Side-chain changes in a minibinder designed against MraW

The starting design was a 93-residue minibinder, modelled with one strand paired along a strand of its target, the S-adenosyl-methyltransferase MraW from Bacilli. All structures were computed, and every effect rested on a structure prediction model's interface score rather than a measurement.

Target sequence: MSAFEDSIEQAIELVKVDGRISVITFHSLEDRLCKQVFQEYEKGPEVPRGLPVIPEAYTPKLKRVNRKPITATEEDLDDNNRARSAKLRVAEILK

Starting design: MDKEILKLFIKFLEFLVKEAKEQGESIYEVAAELIAEALRKDEIKESDPKNVGPEIAMTFPVPDEEDPENGKLVYYLIWSDENGKLYFKRFKQ

Here is the predicted structure of the unmutated complex.
């Protein structure tokens, strides 16, 4: 779990503004963890109450390009059950 | 959705499926062999991801050859520099 999350988090640190991170998973648990990591970075830090303006530090690090994972269809992949399990999630770096 | 990224994803999966079928291997094993071959050809280099911010990076799982019976995976982060040279880093559990 930590190794998978570490790879995604390092990608988030590595990719420049307006760049994209693609994560391919072959297992539903990995897909759920990827979704959670992307959601955490899209949410951003909790904003303290009472601030008149939201500081830049509290804006999201990334946005998801696709909210639903992209899967191969039967037309694209005919005979491999593990390839049918493959999912793609893409995020774009904002800052 | 960026159609070019989706096309590349589908073509990559189709290639993996075809090679896995021809060689009697899992798609994970085919992916690991592709990386090993690129290393031998000096087409990809293991590196820490510092000093260069790529426009695109990819993470995907590969079976851990050192412990295959436990179903453990190694996660490959792959990116290119400004000149198109490919780099990777492995993340073990």
């Amino acid at each position: 779990m930590s190794a998978f999350e570490d790879s995604i988090e390092q990608a988030i640190e590595l990719v420049k503004v307006d760049g994209r991170i693609s994560v391919i998973t072959f297992h539903s648990l990995e897909d759920r963890l990827c979704k959670q990591v992307f959601q955490e970075y899209e949410k951003g830090p909790e904003v303290p109450r009472g601030l008149p303006v939201i500081p830049e530090a509290y804006t999201p690090k990334l946005k998801r390009v696709n909210r639903k994972p992209i899967t191969a269809t039967e037309e694209d992949l005919d005979d491999n059950n593990r390839a049918r399990s493959a999912k793609l999630r893409v995020a774009e770096i904002l800052k | 959705m960026d159609k070019e990224i989706l096309k590349l994803f589908i073509k990559f999966l189709e290639f993996l499926v075809k090679e896995a079928k021809e060689q009697g291997e899992s798609i994970y094993e085919v992916a690991a062999e592709l990386i090993a071959e690129a290393l031998r050809k000096d087409e990809i280099k293991e590196s820490d991801p510092k000093n260069v911010g790529p426009e695109i990076a990819m993470t995907f799982p590969v079976p851990d050859e050192e412990d295959p019976e436990n179903g453990k995976l190694v996660y490959y982060l792959i990116w290119s520099d400004e000149n198109g040279k490919l780099y990777f880093k492995r993340f073990k559990q």

Binder E55, A57 and T59 formed backbone hydrogen bonds with target R20, S22 and I24. On one side, the binder's sheet covered the target helix spanning A3 to L14. On the other, its helices lay against target I24, F26, L88 and their neighbors. Each candidate carried mutations in the binder and was compared with the incumbent, the best design up to that point.

V17I enlarged a valine in the first helix that touched target L77 and N80. Predicted binding was about the same, and the mutation was not kept. Isoleucine met target A83 instead, apparently an even exchange.

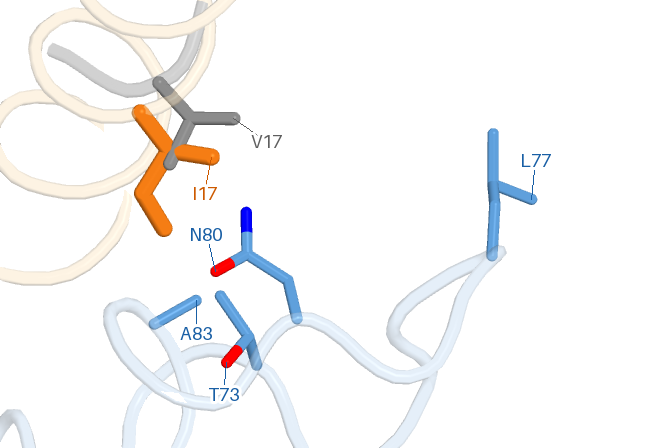
V17I near target T73, L77, N80 and A83, with the old side chain gray, the new one orange and target residues blue. Here and below, any dashes link polar atoms that lie close in one sampled model; the text follows the consensus of the predictions, so the two can differ.

K89Y replaced a third-strand lysine that hydrogen-bonded to target Q10. The candidate was inferior by the score. Tyrosine found no stable partner, and the backbone bond from binder T59 to target I24 disappeared. A rigid ring may have been unable to reach the glutamine as the flexible lysine did.

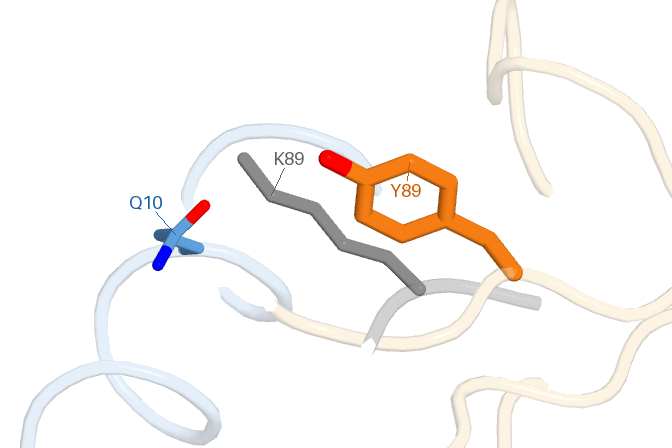
K89Y beside target Q10.

V52D+K89T changed the same lysine along with a loop valine that grazed target L14. Predicted binding was far weaker, and the binder could not be placed reliably. Either a charge beside leucine or a side chain too short for target Q10 could have contributed.

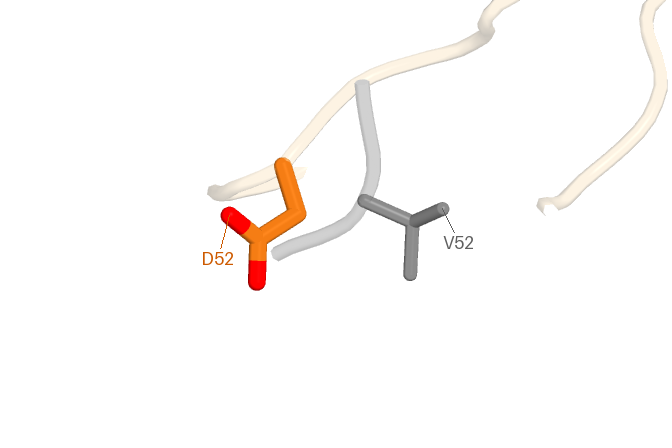
V52D, with the candidate laid onto the incumbent's pose and no target residue near enough to draw.

L13E put a charge in place of a first-helix leucine resting on target F26, L77 and A86. The predicted effect was neutral, so the starting design stayed. Glutamate lay against target V90, and binder F60 gained contact with target I24, which may have offset the lost packing.

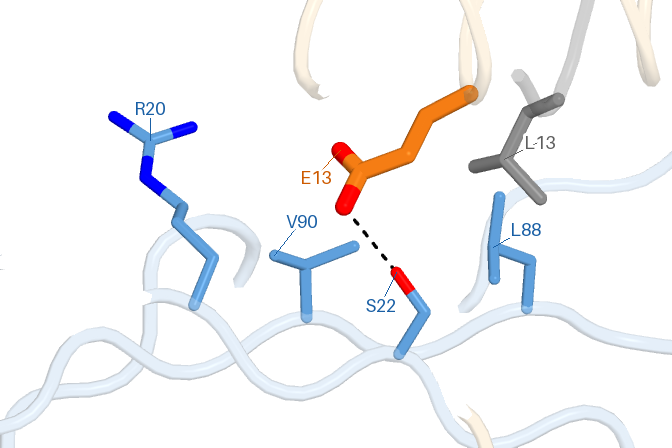
L13E near target R20, S22, L88 and V90, with the old binder laid onto the new pose.

F12L shrank a first-helix residue in contact with target I24. The modelled interaction was essentially unchanged, and the incumbent stood. Leucine only brushed I24, suggesting that the ring's contact had contributed little.

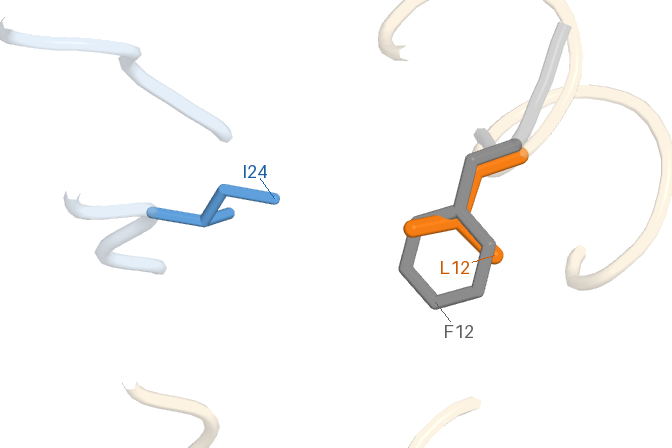
F12L beside target I24.

Y75N removed a second-strand tyrosine that lay against target A3 and F4 and hydrogen-bonded to target E30. It was predicted to impair binding severely, and no dependable pose emerged. Asparagine was probably too short and polar to replace both the ring and its hydroxyl.

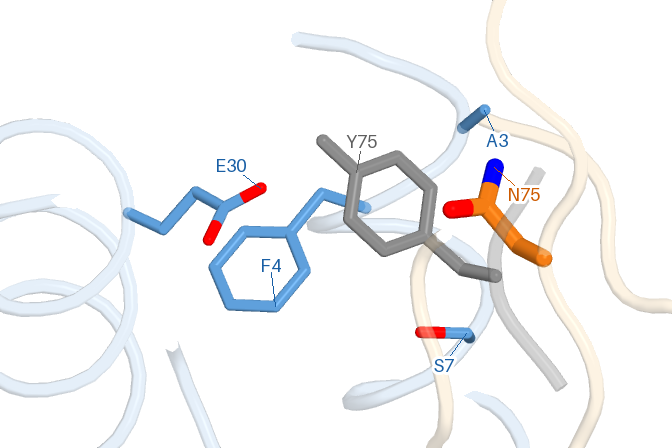
Y75N laid onto the incumbent's pose, near target A3, F4, S7 and E30.

I56Y altered a first-strand isoleucine that scarcely reached target R20. Predicted binding was stronger, and the candidate became the incumbent. Tyrosine packed against the arginine, plausibly because a flat ring suits that long side chain and its planar charged tip. Hydrogen bonds also appeared from binder Y28 to target H27 and between the backbones of binder G53 and target L14.

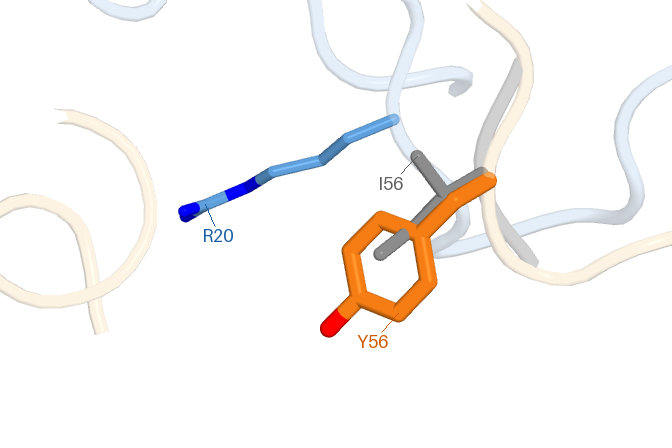
I56Y beside target R20.

A57Y+M58R changed the next positions in that strand, where alanine paired with the backbone of target R20 and S22, and methionine touched target S22 and I24. The candidate was far inferior by the score and had no reliable placement. Bulk at 57 or charge at 58 may have disrupted strand pairing, but their effects were not separated.

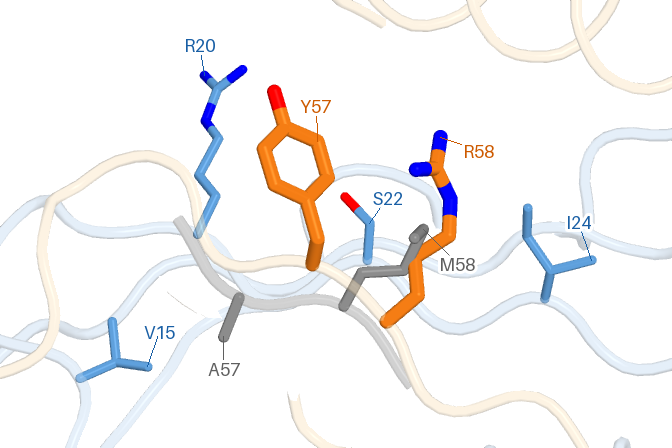
A57Y+M58R near target V15, R20, S22 and I24.

F91H exchanged a third-strand ring that covered target A3, D6, S7 and Q10. The modelled interaction got weaker. Histidine still touched A3, D6 and S7 and formed a hydrogen bond to Q10, but that bond seemingly did not make up for losing the larger nonpolar surface.

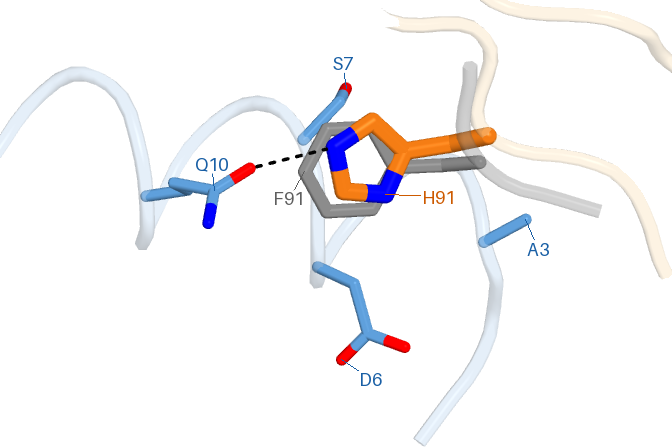
F91H against target A3, D6, S7 and Q10.

P49D replaced a loop proline nestled against target Q10 and L14. The predicted effect was negative. Aspartate kept only a marginal contact with L14, and its charge and more flexible backbone probably suited this partly nonpolar spot less well.

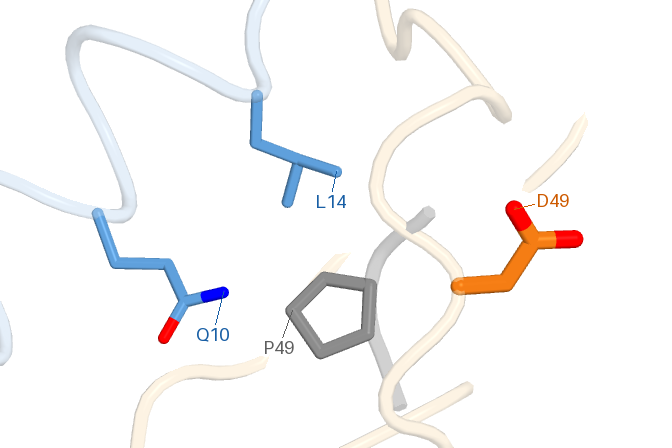
P49D near target Q10 and L14.

P61I+Y75L changed a first-strand proline on target F26 and the tyrosine spanning target A3, F4 and E30. Predicted binding was much weaker, with no trustworthy pose. Leucine could not supply the hydrogen bond to E30, consistent with Y75N, although the loss of proline might also have mattered.

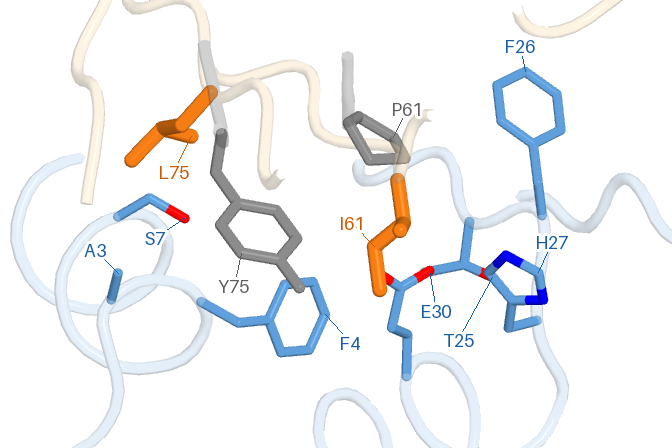
P61I+Y75L laid onto the incumbent's pose, near target A3, F4, F26 and E30.

F60Y added a hydroxyl to a first-strand ring touching target I24. The candidate was level with the incumbent by the score and was not retained. Tyrosine reached target F26 as well as I24, an extra contact without evident benefit.

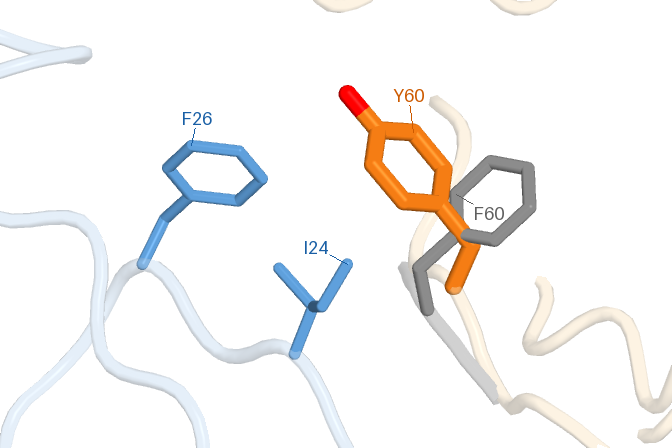
F60Y beside target I24 and F26.

T59I+L73M altered a strand-pairing threonine that touched target S7 and a second-strand leucine at the fringe of target H27 and E30. The pair was predicted to improve binding and was carried forward with I56Y. Isoleucine preserved the backbone bonds and the S7 contact while adding nonpolar packing with target I8 and V23, whereas methionine merely skimmed E30. Better burial at 59 was a plausible explanation, but neither mutation was tested alone.

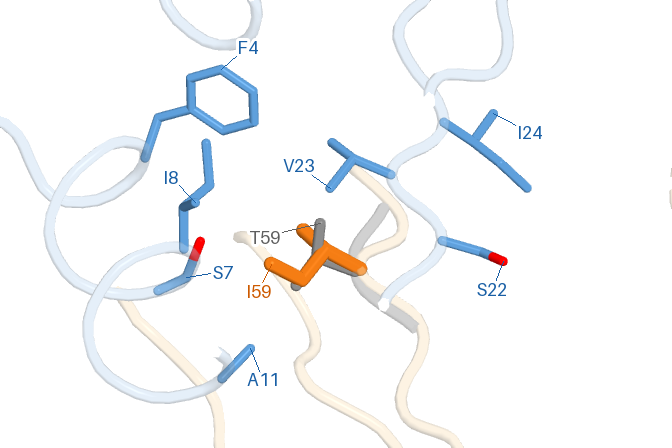
T59I among target F4, S7, I8, A11, S22, V23 and I24.

I27D+F60Y changed a second-helix isoleucine lying on target F26, R82 and A83, and the phenylalanine that now touched target I24 and F26. The modelled interaction got weaker. The binder shifted, and aspartate lost the isoleucine's partners while tyrosine kept those of phenylalanine. Since F60Y had been neutral in the previous incumbent, charge at 27 was the likelier cause.

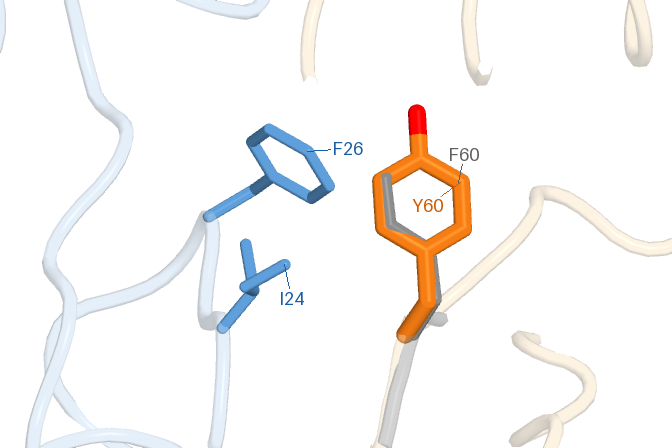
The F60Y mutation of I27D+F60Y, beside target I24 and F26.

P61R replaced the proline that by then rested on both target I24 and F26. The predicted effect was strongly negative. Arginine formed a salt bridge with target E30, but binder positions 60 and 61 both lost their hold on I24 and F26. The ion pair was apparently a poor substitute for that hydrophobic packing.

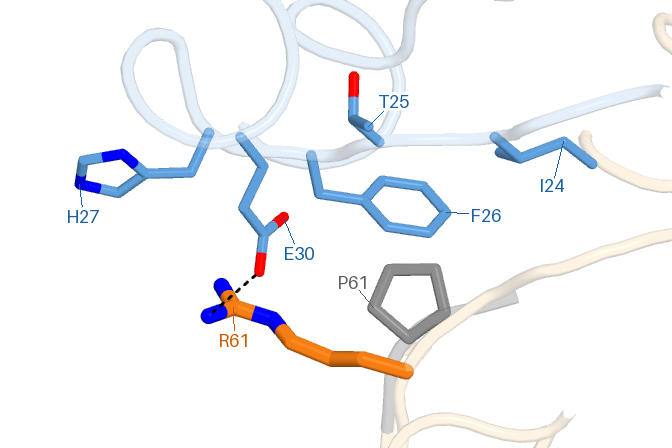
P61R near target I24, F26, H27 and E30.

I27P again changed the isoleucine facing target F26, R82 and A83. Predicted binding was weaker. Proline retained only F26, and binder F9 lost contact with target I24. Taken with the aspartate candidate, this suggested that position 27 benefited from a nonpolar side chain with some reach.

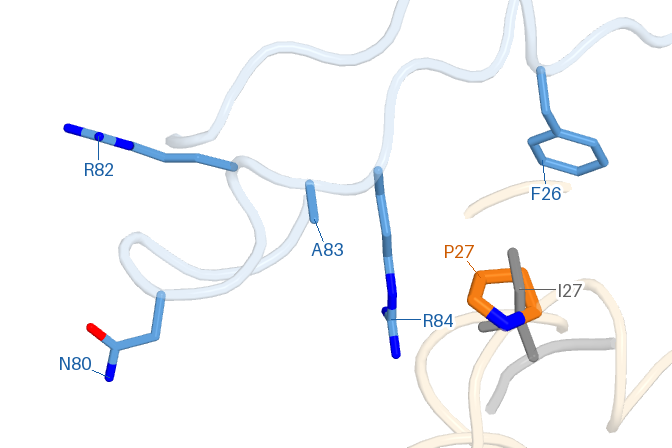
I27P near target F26, N80, R82, A83 and R84.

A57H enlarged the alanine whose backbone bonded to target R20 and S22. The candidate was far inferior by the score, and its placement was uncertain. As in A57Y+M58R, a ring had replaced a methyl group, so lack of room beside the paired strands was a likely reason.

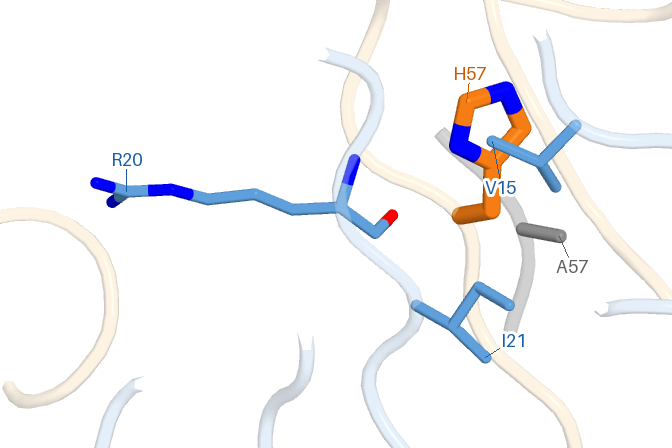
A57H near target V15, R20 and I21.

Y28R replaced a second-helix tyrosine that leaned on target F26 and R82. The candidate was superior by the score and became the incumbent. Arginine kept the F26 contact but brought a positive charge close to R82, so the local contacts did not explain the gain. Changes along the first helix, where binder D2 and L6 reached target V65, may have contributed.

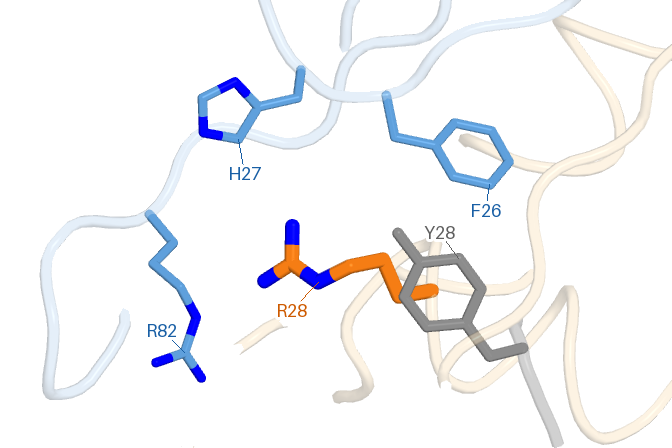
Y28R near target F26, H27 and R82.

I10F enlarged a first-helix isoleucine in contact with target I70. The modelled interaction got much weaker. Phenylalanine touched target I70 and D76, while binder D2 and L6 left target V65. The ring may have displaced the helix, though other contacts formed and the size of the loss remained unexplained.

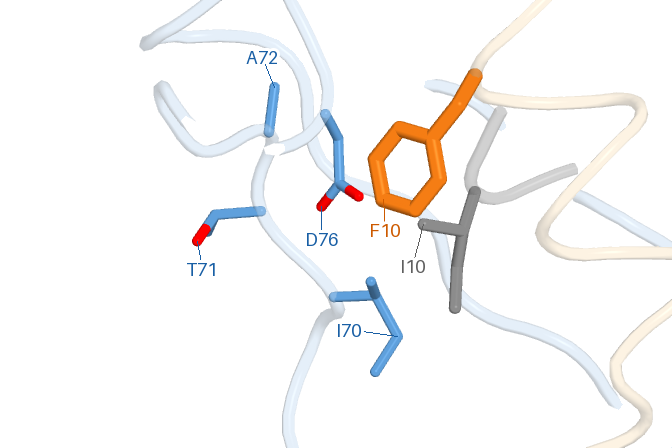
I10F near target I70, T71, A72 and D76.

The best design overall was I56Y+T59I+L73M+Y28R. Its interface was modelled with confidence, and its predicted binding was far stronger than that of the starting design.

Final design: MDKEILKLFIKFLEFLVKEAKEQGESIREVAAELIAEALRKDEIKESDPKNVGPEYAMIFPVPDEEDPENGKMVYYLIWSDENGKLYFKRFKQ

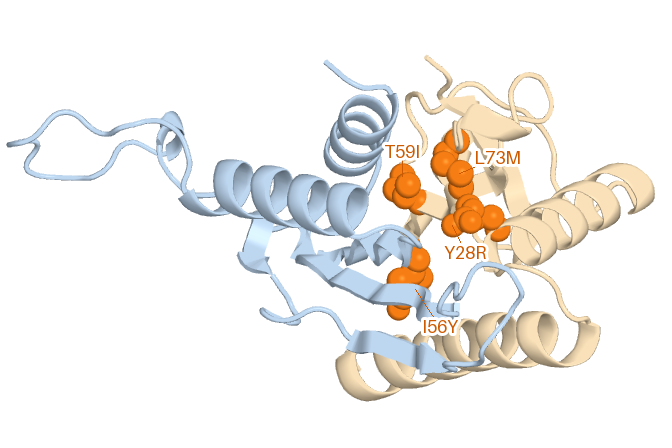
The final complex, with the target pale blue, the binder pale orange and side chains that differ from the start as orange spheres.

Overall, the predictions favored a binder strand paired with the backbone of target R20, S22 and I24, flanked by mostly nonpolar packing. Along that strand, they favored tyrosine at 56 against target R20, a small alanine at 57 and proline at 61 against target I24 and F26. Isoleucine at 59, facing target I8 and V23, was favored in combination with methionine at 73. Over the target's first helix, the preferred binder residues were P49 and the aromatic Y75 and F91, with Y75 also bonding to target E30, and lysine fared better than tyrosine at 89. Near target F26, binder I27 and R28 were preferred, the latter for unclear reasons.

The substitutions tried at binder positions 12, 13, 17 and 60 made little predicted difference on their own. The predictions argued against rings at 10 and 57, smaller side chains at 27, 75 and 91, and charged replacements for the prolines at 49 and 61. A new hydrogen bond or salt bridge was not favored where it came at the cost of packing at 91 or 61.